# Exploring a minibinder interface on a Streptomyces PTS EIIA domain

A histidine on a strand marks the polar side of this binding site, accompanied by a lysine and an arginine, while leucines and a methionine form a greasy surface nearby. The target is a PTS EIIA type-2 domain-containing protein from Streptomyces, and the binder is a helical protein of 74 residues.

Target sequence: MLSGYLTEETVSVRLGAGDKEGAIHEMARLLARSGKVADVDELVATALRREEQGTTGLGEEIAIPHAKTDAVTAPVVGFARSAEGIEWGSLDGTRAKLVFMIAVPEAAAGDEHLRILALLSRKLMDTGFRERLTAAADESAVLGVLREVG

Starting binder: SLEELIDELPEIAKADEEEAKKFIEKLKKAAKEGGGNKEGVKFIIRILIINRDDMDEETFKEFEDLHKEVIKKN

Predicted complex (target, then binder):
Amino acid sequence: MLSGYLTEETVSVRLGAGDKEGAIHEMARLLARSGKVADVDELVATALRREEQGTTGLGEEIAIPHAKTDAVTAPVVGFARSAEGIEWGSLDGTRAKLVFMIAVPEAAAGDEHLRILALLSRKLMDTGFRERLTAAADESAVLGVLREVG
Amino acid sequence: SLEELIDELPEIAKADEEEAKKFIEKLKKAAKEGGGNKEGVKFIIRILIINRDDMDEETFKEFEDLHKEVIKKN
């Protein structure tokens, strides 16, 4: 269940960063509010190293930066919304306005990360779901929309 | 269905090249079914591309090439 990975503390309706690197820093700090991040700097470094291999910008204004690292003690997911969008080098050229970060310990990395992504992706294909995330008034409302991901 | 294809992603991310090619054939068939399925297939391909972490280079290249083919179809 996606709800086991996200709380109101790891959700933000206002991503303040103006670029990808700043956004990844901000997302890592957001995840750390869960208590599941033992080393924020290593989480950031791992996510940035992954970006060097190729974009995590999915397209359709969505980015899903991720990290497989023992800097986190349990799987954790965060979400933040950017009004102006962030250049992510996405596969369809769109800027990222809906940003999810997925972080998993290395022992869980190969399978659990993709299972979380599959759960999330089933909903993200639905334009109505994306519209509800965009329109949600606050973090509580966003979490309500995200809890419908099965 | 597209949802069933998404549910296969954890297995496909660890697949060898032969398994990946079989999945690509499923994607191509789904794209021909109409009703917005082409957009769903593009979405699935992109998910695999951004999750290249566990793919060998040969397998990743198969999905990257498919994405380029699908994008250039105007």

Every structure and outcome here is a computed prediction, with no measured affinity behind it.

Initially, the binder's first helix lies against the target helix bearing Leu114, Arg122 and Met125. Its third helix sets Phe43, Ile47 and Ile50 against target Leu58 and its neighbours, then offers Asp53 to target Arg50 and His66, and Asp54 to target Lys68. Each variant adds substitutions to the running best, beginning with this design.

## F43Q/I49N/D54R/H67D

F43Q/I49N/D54R/H67D comes out far behind in the prediction. No reliable binding arrangement emerges, so only the old contacts offer clues. Binder Phe43 and Ile49 covered hydrophobic target residues, which polar amides probably suit poorly, and Arg54 replaces the acidic partner of target Lys68 with a like charge.

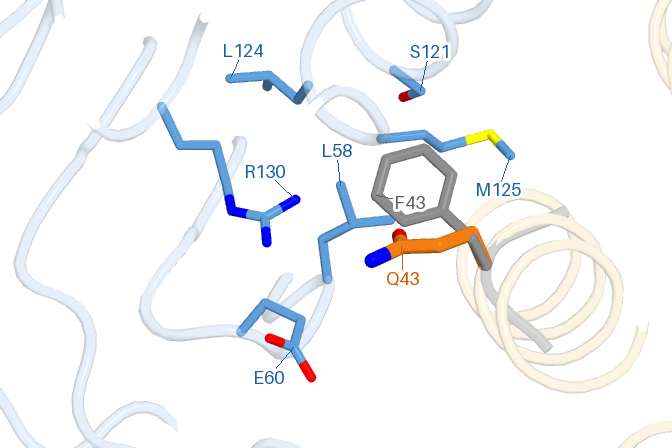
F43Q near target Leu58, Ser121, Leu124 and Met125, with the old side chain gray, the new one orange and target residues blue. Dashes in these pictures mark polar contacts in a single prediction; some don't hold up in repeat predictions, and the text doesn't count them.

## F43Y/D53E/H67Y

With F43Y/D53E/H67Y, the prediction is about level, and the starting design stays. Binder Tyr43 gives up target Leu124 but hydrogen-bonds to the backbone of Ser121 and Met125. Binder Glu53 preserves the aspartate's polar contacts, and Tyr67 rests on target Leu91, which histidine only grazed. Gains and losses may cancel.

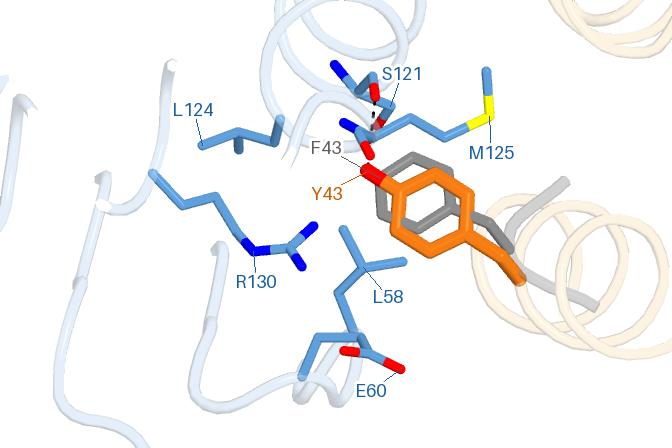
F43Y beside target Leu58, Ser121, Leu124 and Met125.

## L9I/E17A/I47V/H67Y

The variant L9I/E17A/I47V/H67Y comes out ahead and becomes the running best. Binder Val47, though smaller than isoleucine, still meets target Leu58, Leu117 and Ser121, while Tyr67 again covers target Leu91. Binder Arg46 gains a salt bridge to target Glu60 and a hydrogen bond to the Leu58 backbone. Positions 9 and 17 make no lasting target contact, and no single substitution can claim the gain.

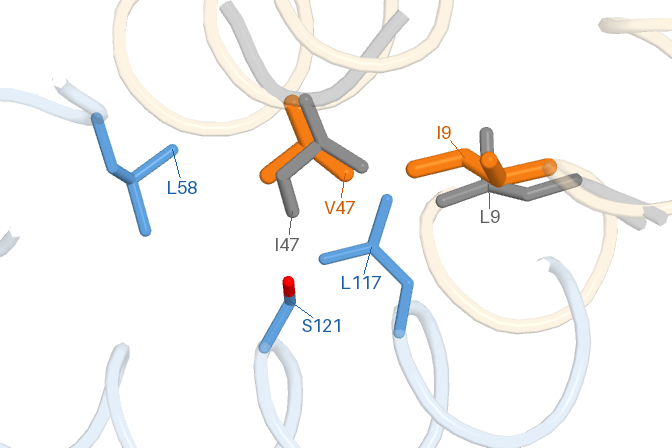
I47V and L9I, shown with target Leu58, Leu117 and Ser121.

## D53E/I71K

D53E/I71K moves ahead in the prediction, and both substitutions are carried forward. The longer binder Glu53 keeps the salt bridge to target Arg50 and the hydrogen bond to His66, and now also lies against Arg50. On the binder's fourth helix, Lys71 hydrogen-bonds to the backbone of target Leu91, where isoleucine had no steady partner. Extra reach may help at either position.

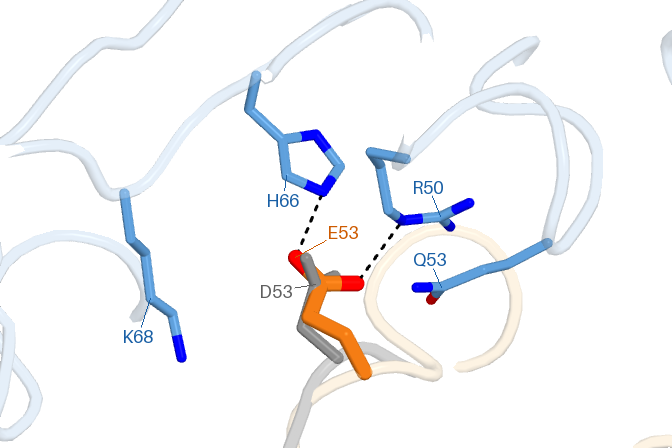
D53E among target Arg50, Gln53, His66 and Lys68.

## L2I/F43A/R52K/D54E

L2I/F43A/R52K/D54E falls far behind the running best. Binder Phe43 spanned the target from Leu58 to Met125, whereas alanine reaches only Met125, probably leaving a hydrophobic gap. Binder Ile2 also loosens from that methionine, and Lys52 loses target Arg50, although Glu54 keeps the salt bridge to target Lys68.

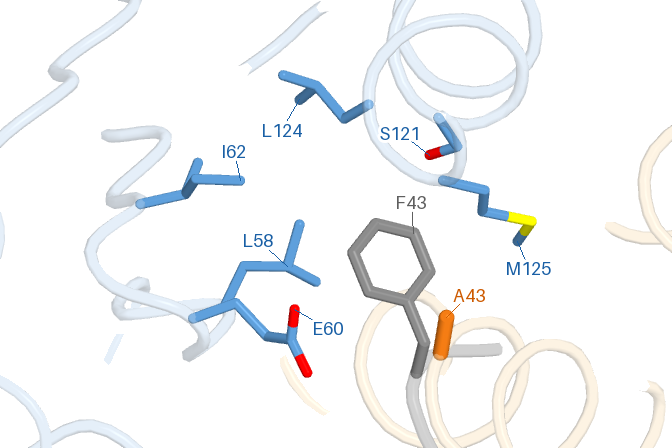
F43A facing target Leu58, Ser121, Leu124 and Met125.

## K14R/G40V/E53F

For K14R/G40V/E53F, the predicted result is far behind. Binder Phe53 lies against target Arg50, His66 and His113, but its ring cannot reproduce glutamate's salt bridge or hydrogen bond. Binder Arg14 loses lysine's contacts with target Gly110 and Asp111. Binder Val40 reaches target Met125 while Leu2 leaves it, perhaps through crowding.

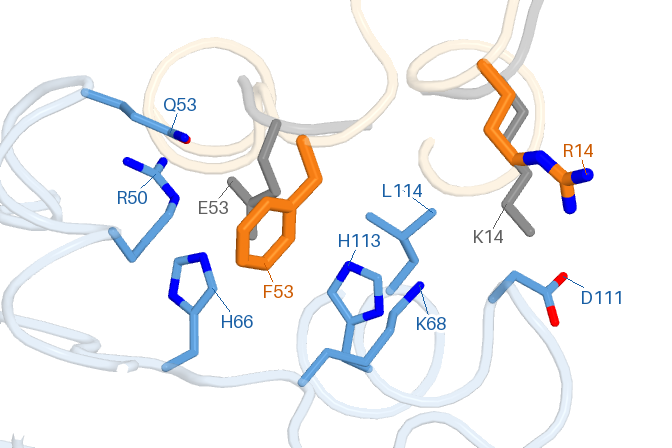
E53F and K14R with target Arg50, His66, Asp111, His113 and Leu114.

## E3R/Y67I

The pair E3R/Y67I comes out far behind, and the binder shifts on the target. Binder Glu3 lay against target Arg122; arginine makes no steady contact there, plausibly because like charges repel. Binder Ile67 only brushes target Leu91, which tyrosine covered.

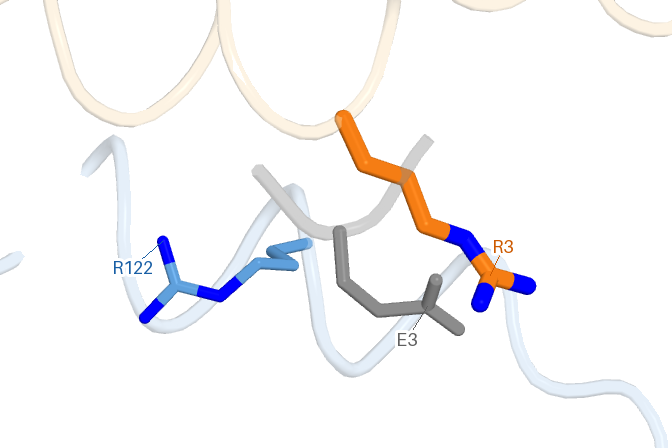
E3R near target Arg122.

## D7R/P10A/F43A/I50F

D7R/P10A/F43A/I50F lands far behind in the prediction, with no dependable placement of the binder. Binder Asp7 had paired with target Arg122, and Pro10 sat against target Leu114, Arg115 and Ala118. Reversing that charge, shrinking the proline and removing the Phe43 ring could each hurt. So could forcing phenylalanine into the space binder Ile50 filled beside target Thr56, Leu58 and Ile64.

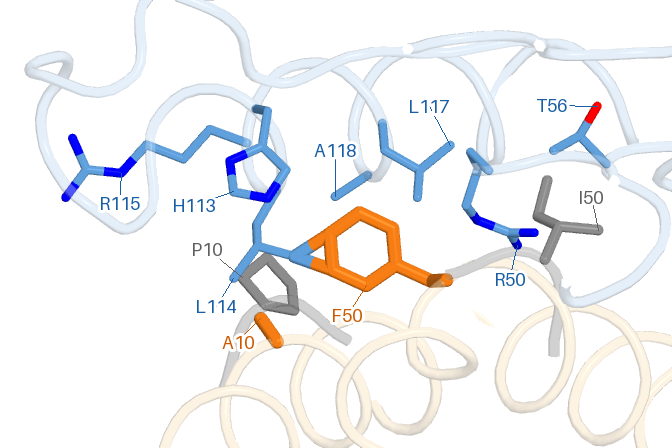
I50F and P10A with target Arg50, Thr56, Leu114, Arg115 and Ala118.

## E3K/F43Y/D54E

Combining E3K/F43Y/D54E leaves the design far behind. The binder shifts: Lys3 loses target Arg122, Tyr43 retains only target Met125, and Glu54 has no steady partner. Tyr43 appeared in a level variant earlier, so suspicion falls on the positive charge at position 3, although nothing isolates it.

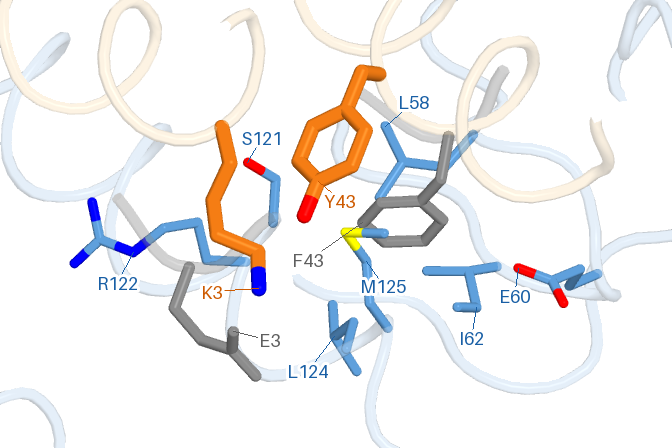
F43Y and E3K with target Leu58, Ser121, Arg122 and Met125.

## E3W/K14S

E3W/K14S comes out roughly even and is not kept. Binder Trp3 lies across target Arg122 and Met125, while the short Ser14 gives up target Gly110, Asp111 and Leu114. One change may offset the other, but position 3 apparently need not be acidic.

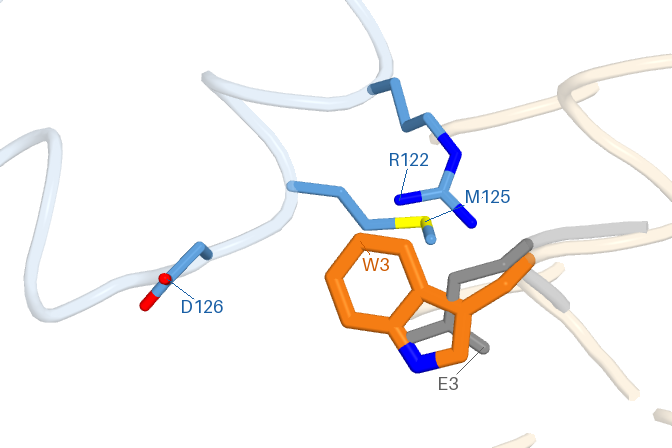
E3W beside target Arg122 and Met125.

## I45L/D54E

The prediction hardly moves with I45L/D54E, so the running best stands. Neither residue at binder position 45 holds a target contact. Binder Glu54 preserves aspartate's interactions with target Lys68 and His113 and adds Leu114. Either acid seems acceptable, suggesting that D54E alone does not explain the earlier setbacks.

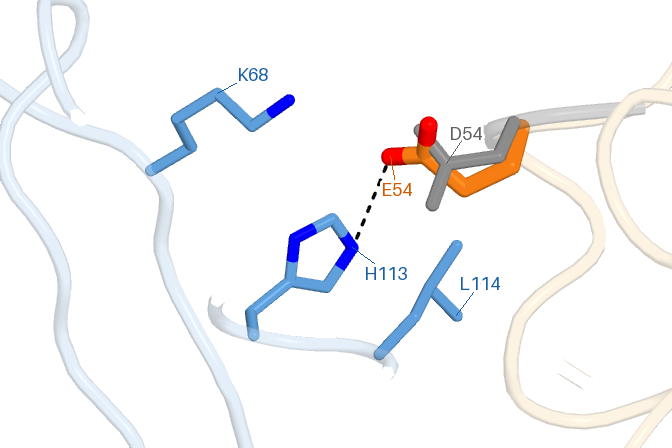
D54E among target Lys68, His113 and Leu114.

## R46K/R52V/Y67F/K71E

R46K/R52V/Y67F/K71E trails far behind. Binder Lys46 keeps the salt bridge to target Glu60, but hydrogen bonds to the target backbone disappear: from position 46 to Leu58, from 52 to Gln53 and from 71 to Leu91. Binder Phe67 also scarcely reaches target Leu91. These losses probably add up.

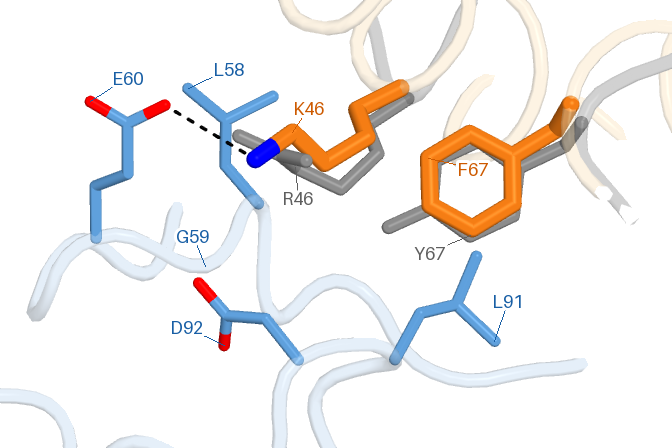
R46K and Y67F with target Leu58, Glu60 and Leu91.

## E33K/N51A/L66A

E33K/N51A/L66A comes out ahead in the prediction and is the new running best. Binder Ala51 only skims target Leu114 and Leu117, where asparagine pressed against them, and binder Asp54 and Ile50 respectively pick up those leucines. Removing a polar amide from this greasy spot may help. However, binder Glu53 loses its polar bonds to target Arg50 and His66, and positions 33 and 66 have no steady target contacts, so the contacts do not fully explain the gain.

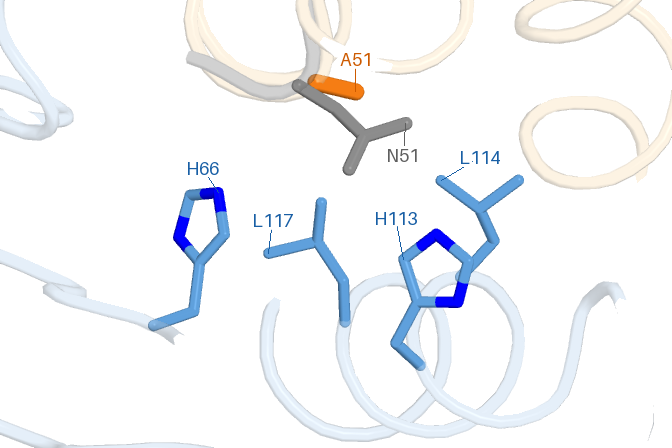
N51A near target His113, Leu114 and Leu117.

## D7N/K14N/E39V/R46M

With D7N/K14N/E39V/R46M, the design drops far behind. Neutral binder Asn7 loses the salt bridge to target Arg122, and Met46 loses the one to target Glu60. Binder Asn14 keeps little contact. As the binder shifts, Met46 meets target Ser121 and Met125, and Phe43 leaves much of its patch. Any benefit from removing binder Glu39, a like charge near target Glu60, seems outweighed.

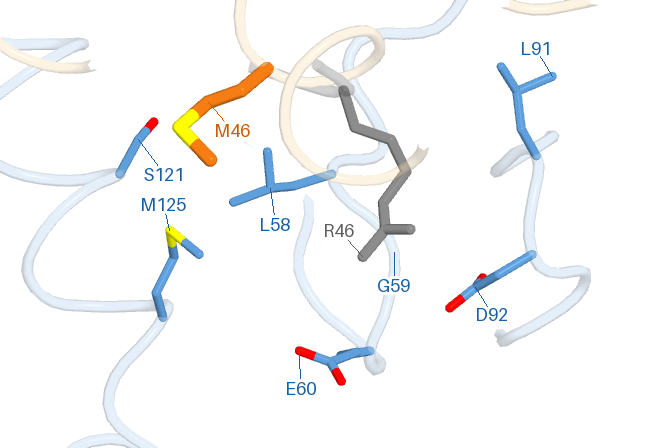
R46M with target Leu58, Glu60, Ser121 and Met125.

## P10S/E39D/R52K/K71R

The substitutions P10S/E39D/R52K/K71R put the variant far behind. Binder Ser10 loses nearly all of proline's packing on target Leu114, Arg115 and Ala118, while Asp39 has no steady contact. Binder Lys52 and Arg71 lose the backbone hydrogen bonds to target Gln53 and Leu91. Both swaps conserve charge, so side-chain shape may matter too.

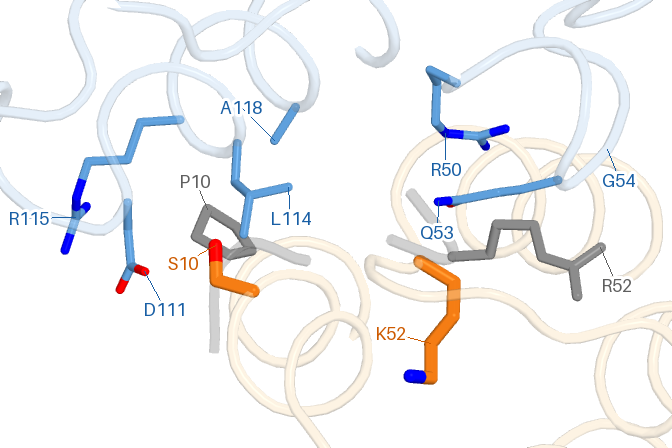
P10S and R52K with target Arg50, Gln53, Leu114, Arg115 and Ala118.

## R46K/R52W/D54R

R46K/R52W/D54R comes out behind in the prediction. Binder Lys46 forms salt bridges with target Glu60 and Asp92, yet again lacks the hydrogen bond to the Leu58 backbone. Binder Trp52 loses target Gln53, and Arg54 loses target His113 and Leu114. The added salt bridge apparently cannot compensate.

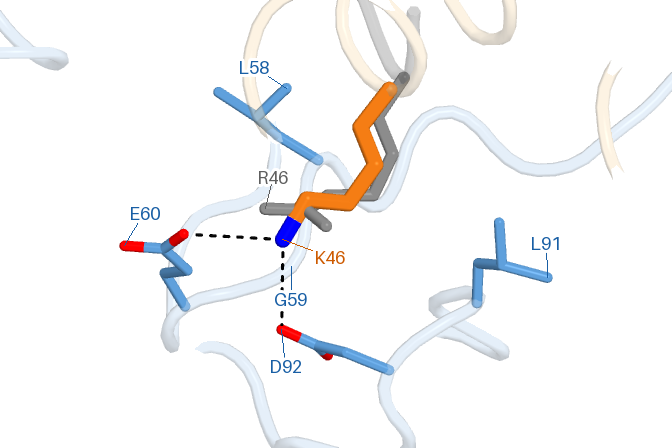
R46K near target Leu58, Glu60 and Asp92.

## What the target wants from a binder

The best design overall carries L9I/E17A/E33K/I47V/N51A/D53E/L66A/H67Y/I71K. It comes out far ahead of the start in the prediction, with a confidently modelled interface.

Final binder: SLEELIDEIPEIAKADAEEAKKFIEKLKKAAKKGGGNKEGVKFIIRVLIIAREDMDEETFKEFEDAYKEVKKKN

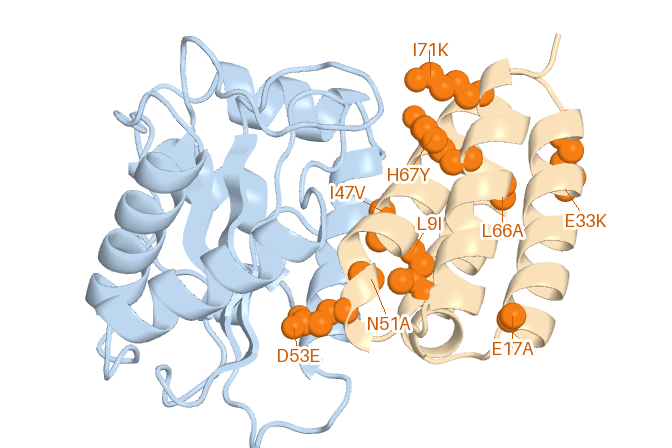
The final complex, with the target pale blue, the binder pale orange and side chains that differ from the start as orange spheres.

Because substitutions came in groups, preferences at individual positions remain inferences. The predictions favor a hydrophobic centre on the binder's third helix: a large aromatic at 43 against target Leu58, Leu124 and Met125, and branched aliphatic residues at 47 and 50, with room for alanine at 51. On the first helix, they favor Ile6 and Pro10 against the target helix, and an acid at 7 facing target Arg122.

Around that centre, the predictions favor side chains that reach the target's backbone: binder Arg46 to Leu58, Arg52 to Gln53 and Lys71 to Leu91, with binder Tyr67 covering that last leucine. Acids suit binder positions 53 and 54, near target Arg50 and His113, although their exact bonds vary.

They disfavor positive charge at binder positions 3, 7 and 54, small or polar replacements for Phe43 or Pro10, and the exchange of Arg46 or Arg52, even for lysine.